The target is a carboxypeptidase regulatory-like domain-containing protein: MMMLGCSLALGASAVHGVNLAAQRGPVQRVVQGKVTDKGDAAVNGAVVYLKDDHTMAVKSFITQADGTYRFGQLAQNTDYELWAESNGKKSSTKTISSFDSKNSFQINLKVDTSK

The starting binder is a nanobody: QVQLQESGGGLVQPGGSLRLSCAASGGIDRNTRMSWVRQAPGEGREWVSSIYQENGRTFYADSVKGRFTIARDNVKNTLYLLMDSLKSDDTAVYYCAKKRVVPTTDTVTHWGQGTQVTVSS

A model of the two together, with the target as the first chain:
């Protein structure tokens, strides 16, 4: 039985130990990068949003001190929208497309933090 | 069977413009994303732009925003990519593709044959 467990929970992708994904399971995508201001300085505490265009669900990530963010365990065959917000300012919106062949995306976001 | 056939590629100078067309030979249902995807030599496929059949919502890769426009003519069953301000990095084979909006375990992408765009200085 290829029951993956009702608790696809959550996060511990290595949890299964004998994960059949290496043989027959879905490929997981990763999006990561950095939030910077117009001067290329890292923006700590920005909120990066990732919207799943299939389910309309939105995840968030608060950037680390170096401005980095990461979303793992993304589906290969769905589209996502990605943007950052800081102090009421919003970056441009990027798309992670299911039509793209790569599974690891490095996407930097710029937020105009000027007043 | 639905067939996708691209046309309109060619050789163009930087700063020039092209319009690509993708004729579909069968119906495209409302649960479909239509897309342009390009592939440069030695590279993987890079998504360029999509349009959702049901509501016409459009999306663009950052590398083409402001320069490319995706459009659909439902009467002619044809997808277009209007490309302006072309650069050498835009050189690639351009494919028309379609996929279900709501994926299932057996969701597949359907591809056309491709049309070559070459931007040379």
């Amino acid at each position: 039985m290829m029951m993956l467990g009702c608790s696809l929970a959550l996060g511990a992708s290595a949890v299964h130990g004998v994960n059949l994904a290496a043989q027959r399971g879905p490929v997981q995508r990763v999006v990561q990068g950095k939030v910077t201001d117009k001067g290329d300085a890292a923006v700590n505490g920005a909120v990066v949003y990732l919207k799943d265009d299939h389910t309309m669900a939105v995840k968030s990530f608060i950037t680390q001190a170096d401005g980095t963010y990461r979303f793992g365990q993304l589906a290969q065959n769905t589209d996502y929208e990605l943007w950052a917000e800081s102090n009421g300012k919003k970056s441009s919106t990027k798309t992670i497309s299911s039509f793209d062949s790569k599974n690891s995306f490095q996407i930097n976001l710029k937020v105009d933090t000027s007043k | 069977q639905v067939q996708l056939q691209e046309s309109g590629g060619g050789l163009v100078q930087p700063g020039g413009s092209l319009r690509l067309s993708c004729a579909a030979s069968g119906g495209i249902d409302r649960n479909t994303r239509m897309s342009w995807v390009r592939q440069a030599p030695g590279e993987g496929r890079e998504w360029v732009s999509s349009i959702y059949q049901e509501n016409g919502r459009t999306f663009y890769a950052d590398s083409v925003k402001g320069r490319f426009t995706i459009a659909r003519d439902n009467v002619k069953n044809t997808l277009y990519l209007l490309m302006d301000s072309l650069k050498s990095d835009d050189t690639a084979v351009y494919y028309c593709a379609k996929k279900r909006v709501v994926p299932t375990t057996d969701t597949v992408t359907h591809w056309g044959q491709g049309t070559q765009v070459t931007v040379s200085s």

The site consists mostly of target loops, including D53, H54, N77, D79 and the stretch from S97 to S101, with E81 and K94 on strands. Binder residues S35, V37, W47, A97, K99 and T109 surround the target's F99, while R33, R57 and D62 form salt bridges with the target's D79, E81 and K94, respectively. Numbering is sequential along each chain, without an antibody scheme.

All structures and binding effects here are predicted by computer rather than measured. Each mutant is built from and compared with the template, the best design up to that point.

## S35I

What does isoleucine do at position 35 in CDR1? Computed binding goes down sharply. The small serine rests against the target's F99, whereas the mutant cannot be placed reliably on the target. A branched side chain may crowd the ring.

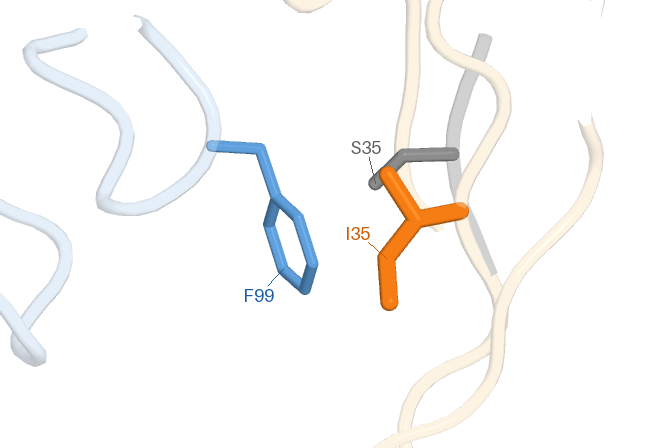
S35I beside the target's F99, with the old side chain in gray, the new one in orange and the target in blue. In every panel, a dashed line is a polar contact in that particular model; a bond that most other predictions lack is treated as absent in the text.

## S35W and K98L

How does S35W fare alongside K98L in CDR3? The pair underperforms badly in silico. S35 touches the target's F99 and K98 only grazes it, but the mutant has no dependable binding arrangement. Tryptophan's bulk is a plausible cause, though the substitutions are not tested separately.

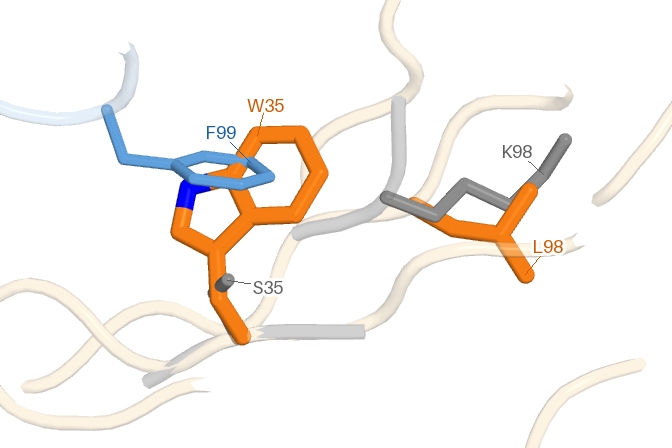
S35W and K98L near the target's F99, with the mutant laid onto the template's pose.

## K99R

Does it matter which basic residue occupies position 99 in CDR3? Yes: K99R outperforms the start in silico and becomes the template. Arginine loses lysine's hydrogen bond to the backbone of the target's S98, but keeps the other bond to that serine and lies against both S98 and F99. Its broad, flat tip may cover this loop better. Elsewhere, binder residues R33 and Y52 gain hydrogen bonds to the target's D53, while R33 loses its bond to S98.

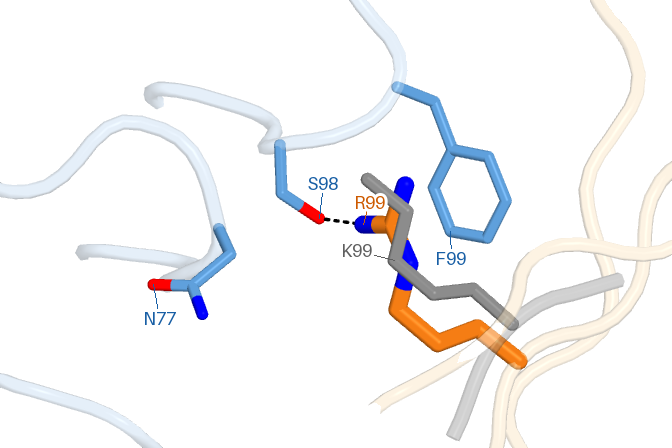
K99R with the target's N77, S98 and F99.

## R57K and T104S

What follows from R57K in CDR2 with T104S in CDR3? Computed binding goes up, and both are carried forward. Lysine keeps the salt bridge to the target's E81 without arginine's close approach to the target's K51, which may ease repulsion between positive charges. Position 104 has no lasting contact either way, but could still contribute.

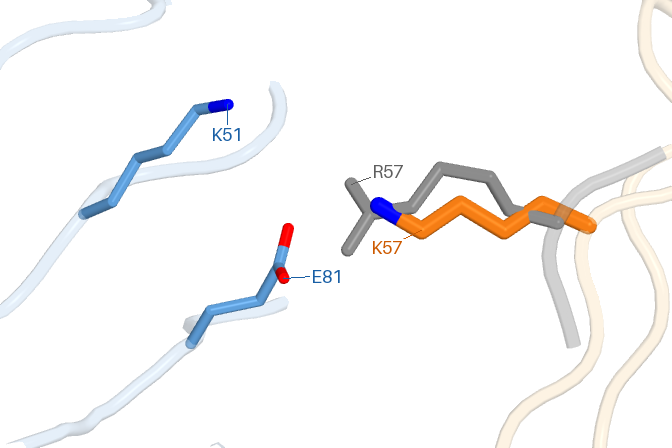
R57K with the target's K51 and E81.

## K57L and V101A

What if K57L accompanies V101A in CDR3? This mutant falls far behind the template in silico. Leucine cannot form the salt bridge to the target's E81, and alanine loses valine's contact with the target's H54, although the binder's P103 now meets that histidine. Either loss could matter.

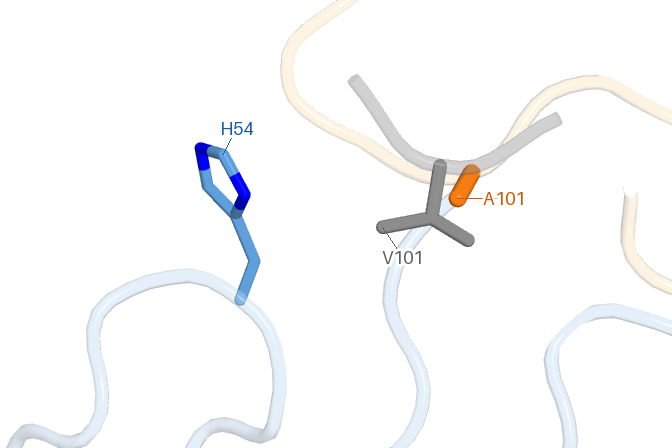
V101A beside the target's H54.

## T105P

How does CDR3 respond to T105P? Computed binding drops steeply. Neither side chain steadily touches the target. Proline may bend the loop unfavorably, and the binder's K57 now approaches the like-charged K51 of the target, but the contacts give no clear explanation.

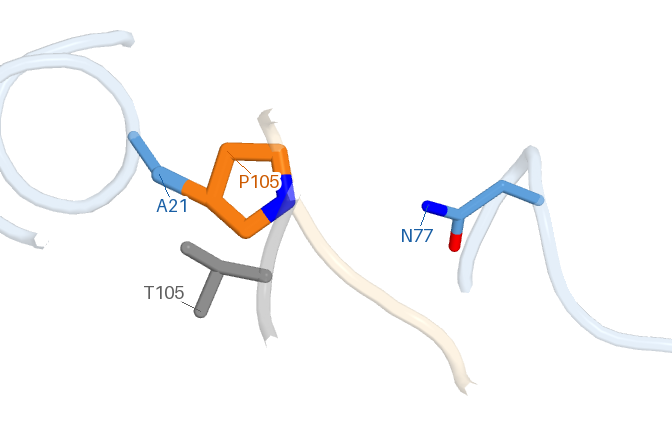
T105P near the target's A21 and N77, with the template laid onto the new pose.

## K57R and R99K

What happens when K57R and R99K restore two starting residues? The mutant underperforms in silico. Position 57 still pairs with the target's E81, and position 99 still bonds to the target's S98 and touches F99. The contacts do not explain the decline, though it agrees with the earlier results at these positions.

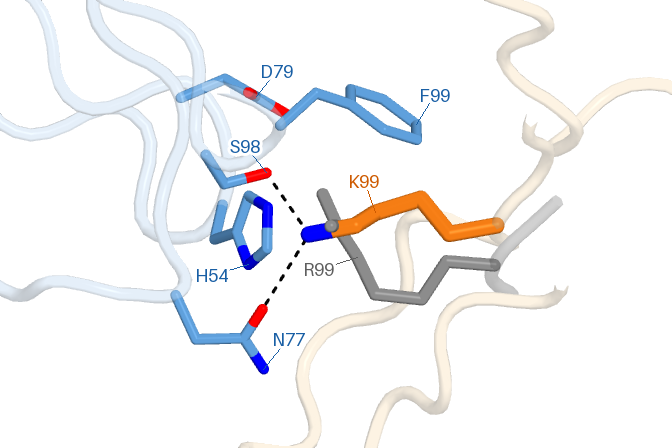
R99K with the target's H54, N77, D79, S98 and F99.

## V102P

Does V102P in CDR3 make a difference? Computed binding stays about level, and the template keeps valine. Proline reaches the target's H54, which valine does not steadily do, and the binder's K65 gains a hydrogen bond to the backbone of the target's T93. Extra contacts need not improve a prediction.

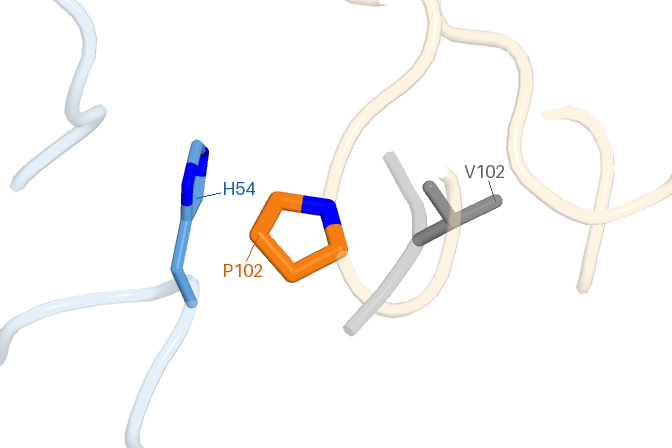
V102P beside the target's H54.

## R33K and S35G

What comes of shrinking two CDR1 side chains with R33K and S35G? Computed binding goes down. Lysine keeps the salt bridge to the target's D79 and adds contacts with S98 and F99, but glycine scarcely reaches the F99 ring that serine touches. In the binder's framework, V37, R45 and W47 lose contacts with the target's F99, S101 and D100, respectively, suggesting that this loop sits less snugly.

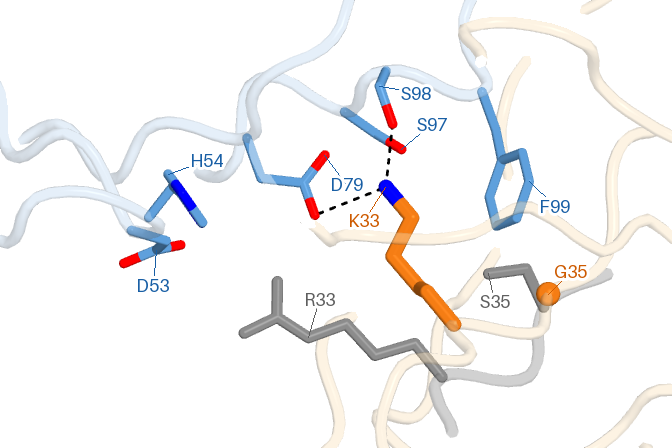
R33K and S35G with the target's D53, H54, D79, S97, S98 and F99.

## P103G

What is the effect of P103G in CDR3? In silico, it underperforms by a wide margin. Neither residue holds a steady target contact, so the cause is probably indirect. Proline restricts the backbone while glycine frees it, and the loop may depend on that stiffness.

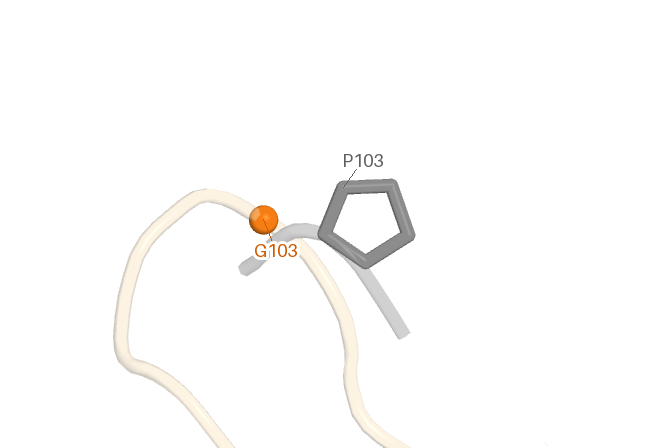
P103G, with no target residue close enough to draw.

## S50T

How is the extra methyl group of S50T received in CDR2? Computed binding declines. Threonine presses against the target's F99, which serine only brushes, but the binder shifts and its R45 and W47 lose backbone hydrogen bonds to the target's S101 and D100. Closer packing here seems to come at the framework's expense.

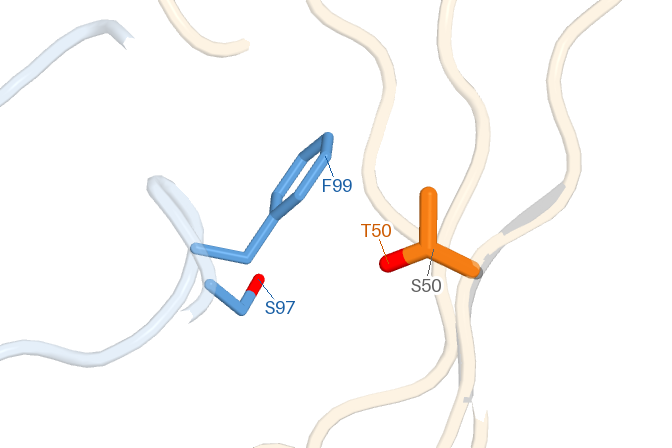
S50T near the target's S97 and F99, with the template laid onto the new pose.

## Y52L and R99Q

Where does Y52L in CDR2 lead when paired with R99Q? It leads to a large fall in computed binding. In the template, Y52 hydrogen-bonds to the target's D53, and R99 engages S98 and F99. Leucine lacks the aromatic ring and hydroxyl, and glutamine the charge, but without a trustworthy model of the complex neither can be singled out.

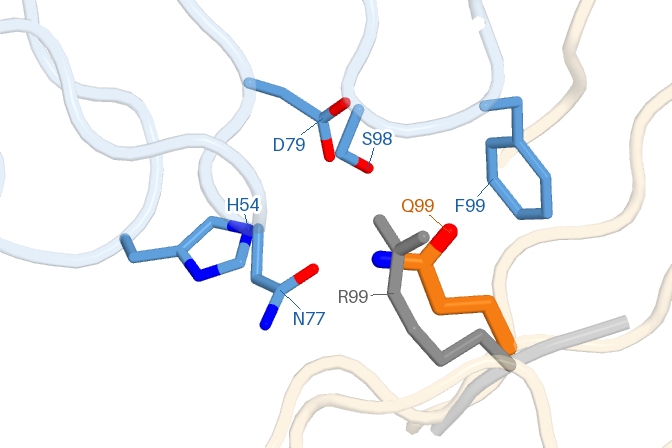
R99Q with the target's H54, N77, D79, S98 and F99, the mutant laid onto the template's pose.

## Y52W and K98V

And Y52W together with K98V? This pair outperforms the template in silico, and both substitutions stay. Tryptophan trades tyrosine's hydrogen bond to the target's D53 for packing against it, while position 98 remains at the fringe of the target's F99. The larger ring may fit better, or valine may support the base of CDR3.

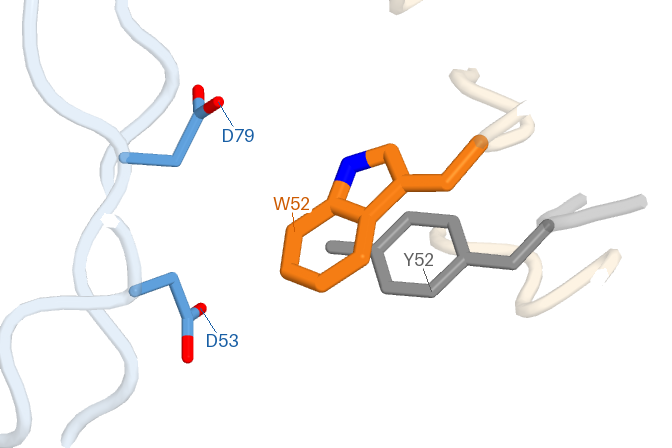
Y52W with the target's D53 and D79.

## R33Y

What does an aromatic ring do at position 33? With R33Y, computed binding goes far down. Arginine forms a salt bridge with the target's D79 and a hydrogen bond to the backbone of D53. The mutant finds no convincing placement, perhaps because neutral tyrosine cannot complement this acidic patch.

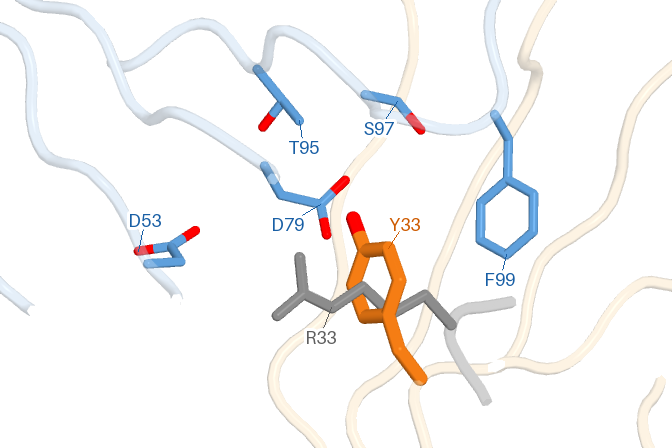
R33Y with the target's D53, D79, T95, S97 and F99.

## R99Y

How does the same exchange play out as R99Y? It underperforms heavily in silico. Arginine bonds to the target's S98 and lies along S98 and F99, whereas the mutant's placement is uncertain. A rigid, uncharged ring may be unable to follow the same path.

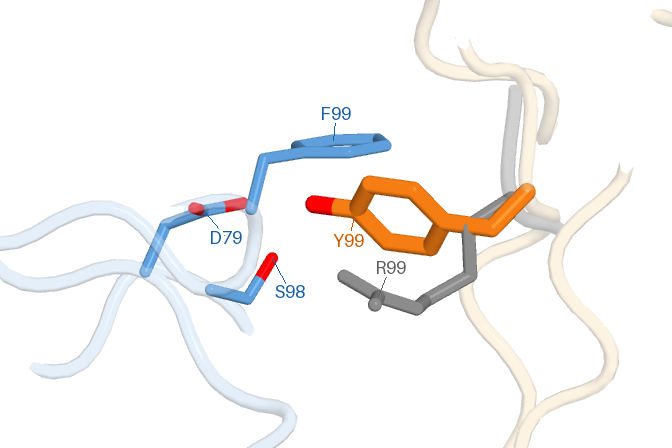
R99Y with the target's D79, S98 and F99, the mutant laid onto the template's pose.

## W52Y and R99K

With V98 in place, what do W52Y and R99K bring? Computed binding goes down. Tyrosine regains its hydrogen bond to the target's D53 and lysine adds one to N77, but packing against D53 and S98 is lost. Surface fit may matter more here than added hydrogen bonds.

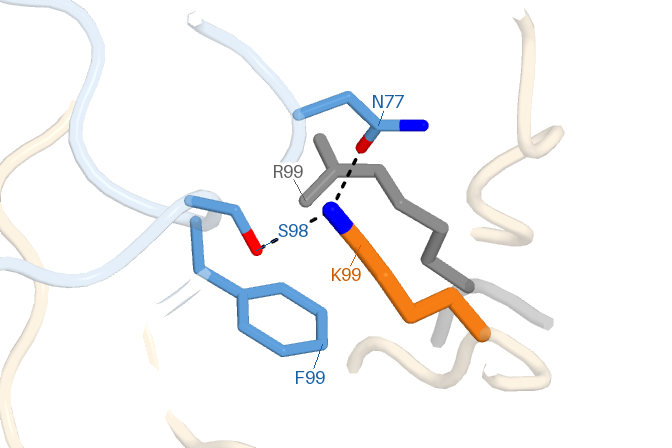
R99K with the target's N77, S98 and F99.

## R99K and V108N

What if R99K comes with V108N in CDR3 instead? The mutant underperforms the template in silico. Lysine keeps the hydrogen bond to the target's S98 and the contact with F99, but no longer nestles against S98. Position 108 has no stable contact in either form, so losing arginine is the likelier cause.

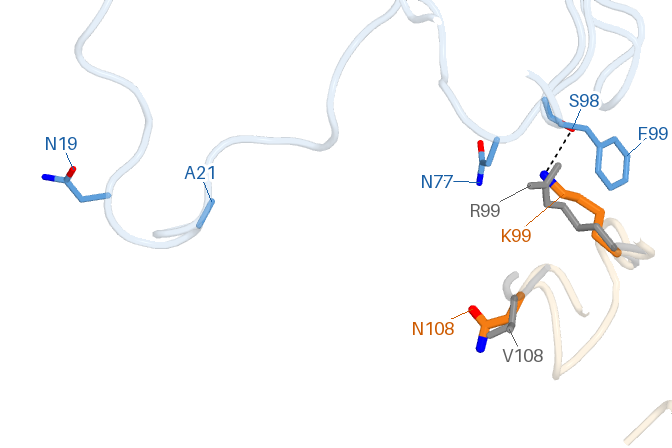
R99K and V108N with the target's N19, A21, N77, S98 and F99.

## S35Y

How does S35Y compare with the template? Its computed binding is lower. Tyrosine keeps serine's contact with the target's F99 and adds a hydrogen bond to D79. However, the binder's R33 loses its salt bridge to D79 and W47 its hydrogen bond to the target's S97, so the ring appears to displace useful interactions.

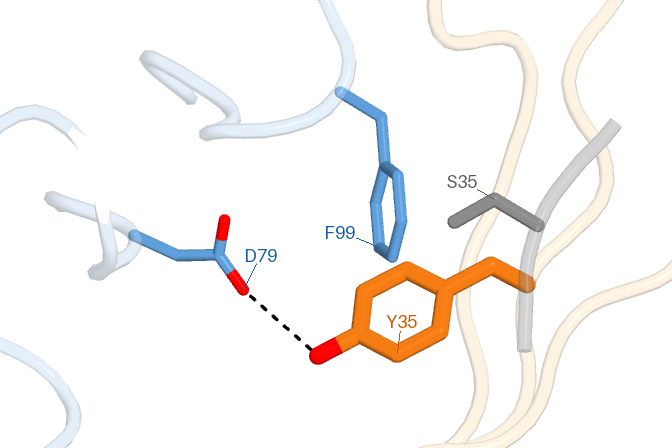
S35Y with the target's D79 and F99.

## What the predictions favor

The best design carries Y52W, R57K, K98V, K99R and T104S: QVQLQESGGGLVQPGGSLRLSCAASGGIDRNTRMSWVRQAPGEGREWVSSIWQENGKTFYADSVKGRFTIARDNVKNTLYLLMDSLKSDDTAVYYCAVRRVVPSTDTVTHWGQGTQVTVSS

It far outperforms the start in silico, and its interface is predicted with moderate confidence.

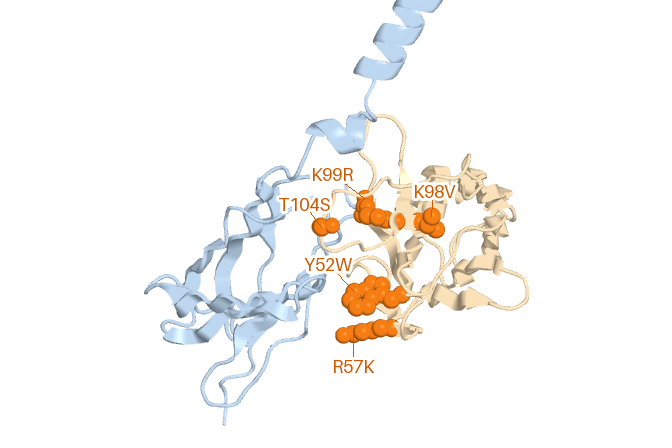
The final complex, with the target in pale blue, the binder in pale orange and side chains that differ from the start as orange spheres.

The predictions favor a binder that encloses the target's F99 without crowding it. Binder residues S35, W47, A97, R99 and T109 line that ring, while the backbones of R45 and W47 hold the target's S101 and D100. Small serines are preferred at binder positions 35 and 50, and arginine is the best residue tried at 99.

Around this center, the favored design matches charges: R33 with the target's D79, K57 with its E81 and D62, never varied, with its K94. A broad aromatic side chain at 52 covers the target's D53, and V101 meets its H54. The gains with W52 and K57 come alongside V98 and S104, respectively, so their individual shares are unknown.

The predictions argue against enlarging positions 35 or 50, removing the positive charge at 33, 57 or 99, and gaining a contact at the cost of framework hydrogen bonds. They also disfavor P103G and T105P, a reminder that CDR3 residues can matter without steadily touching the target.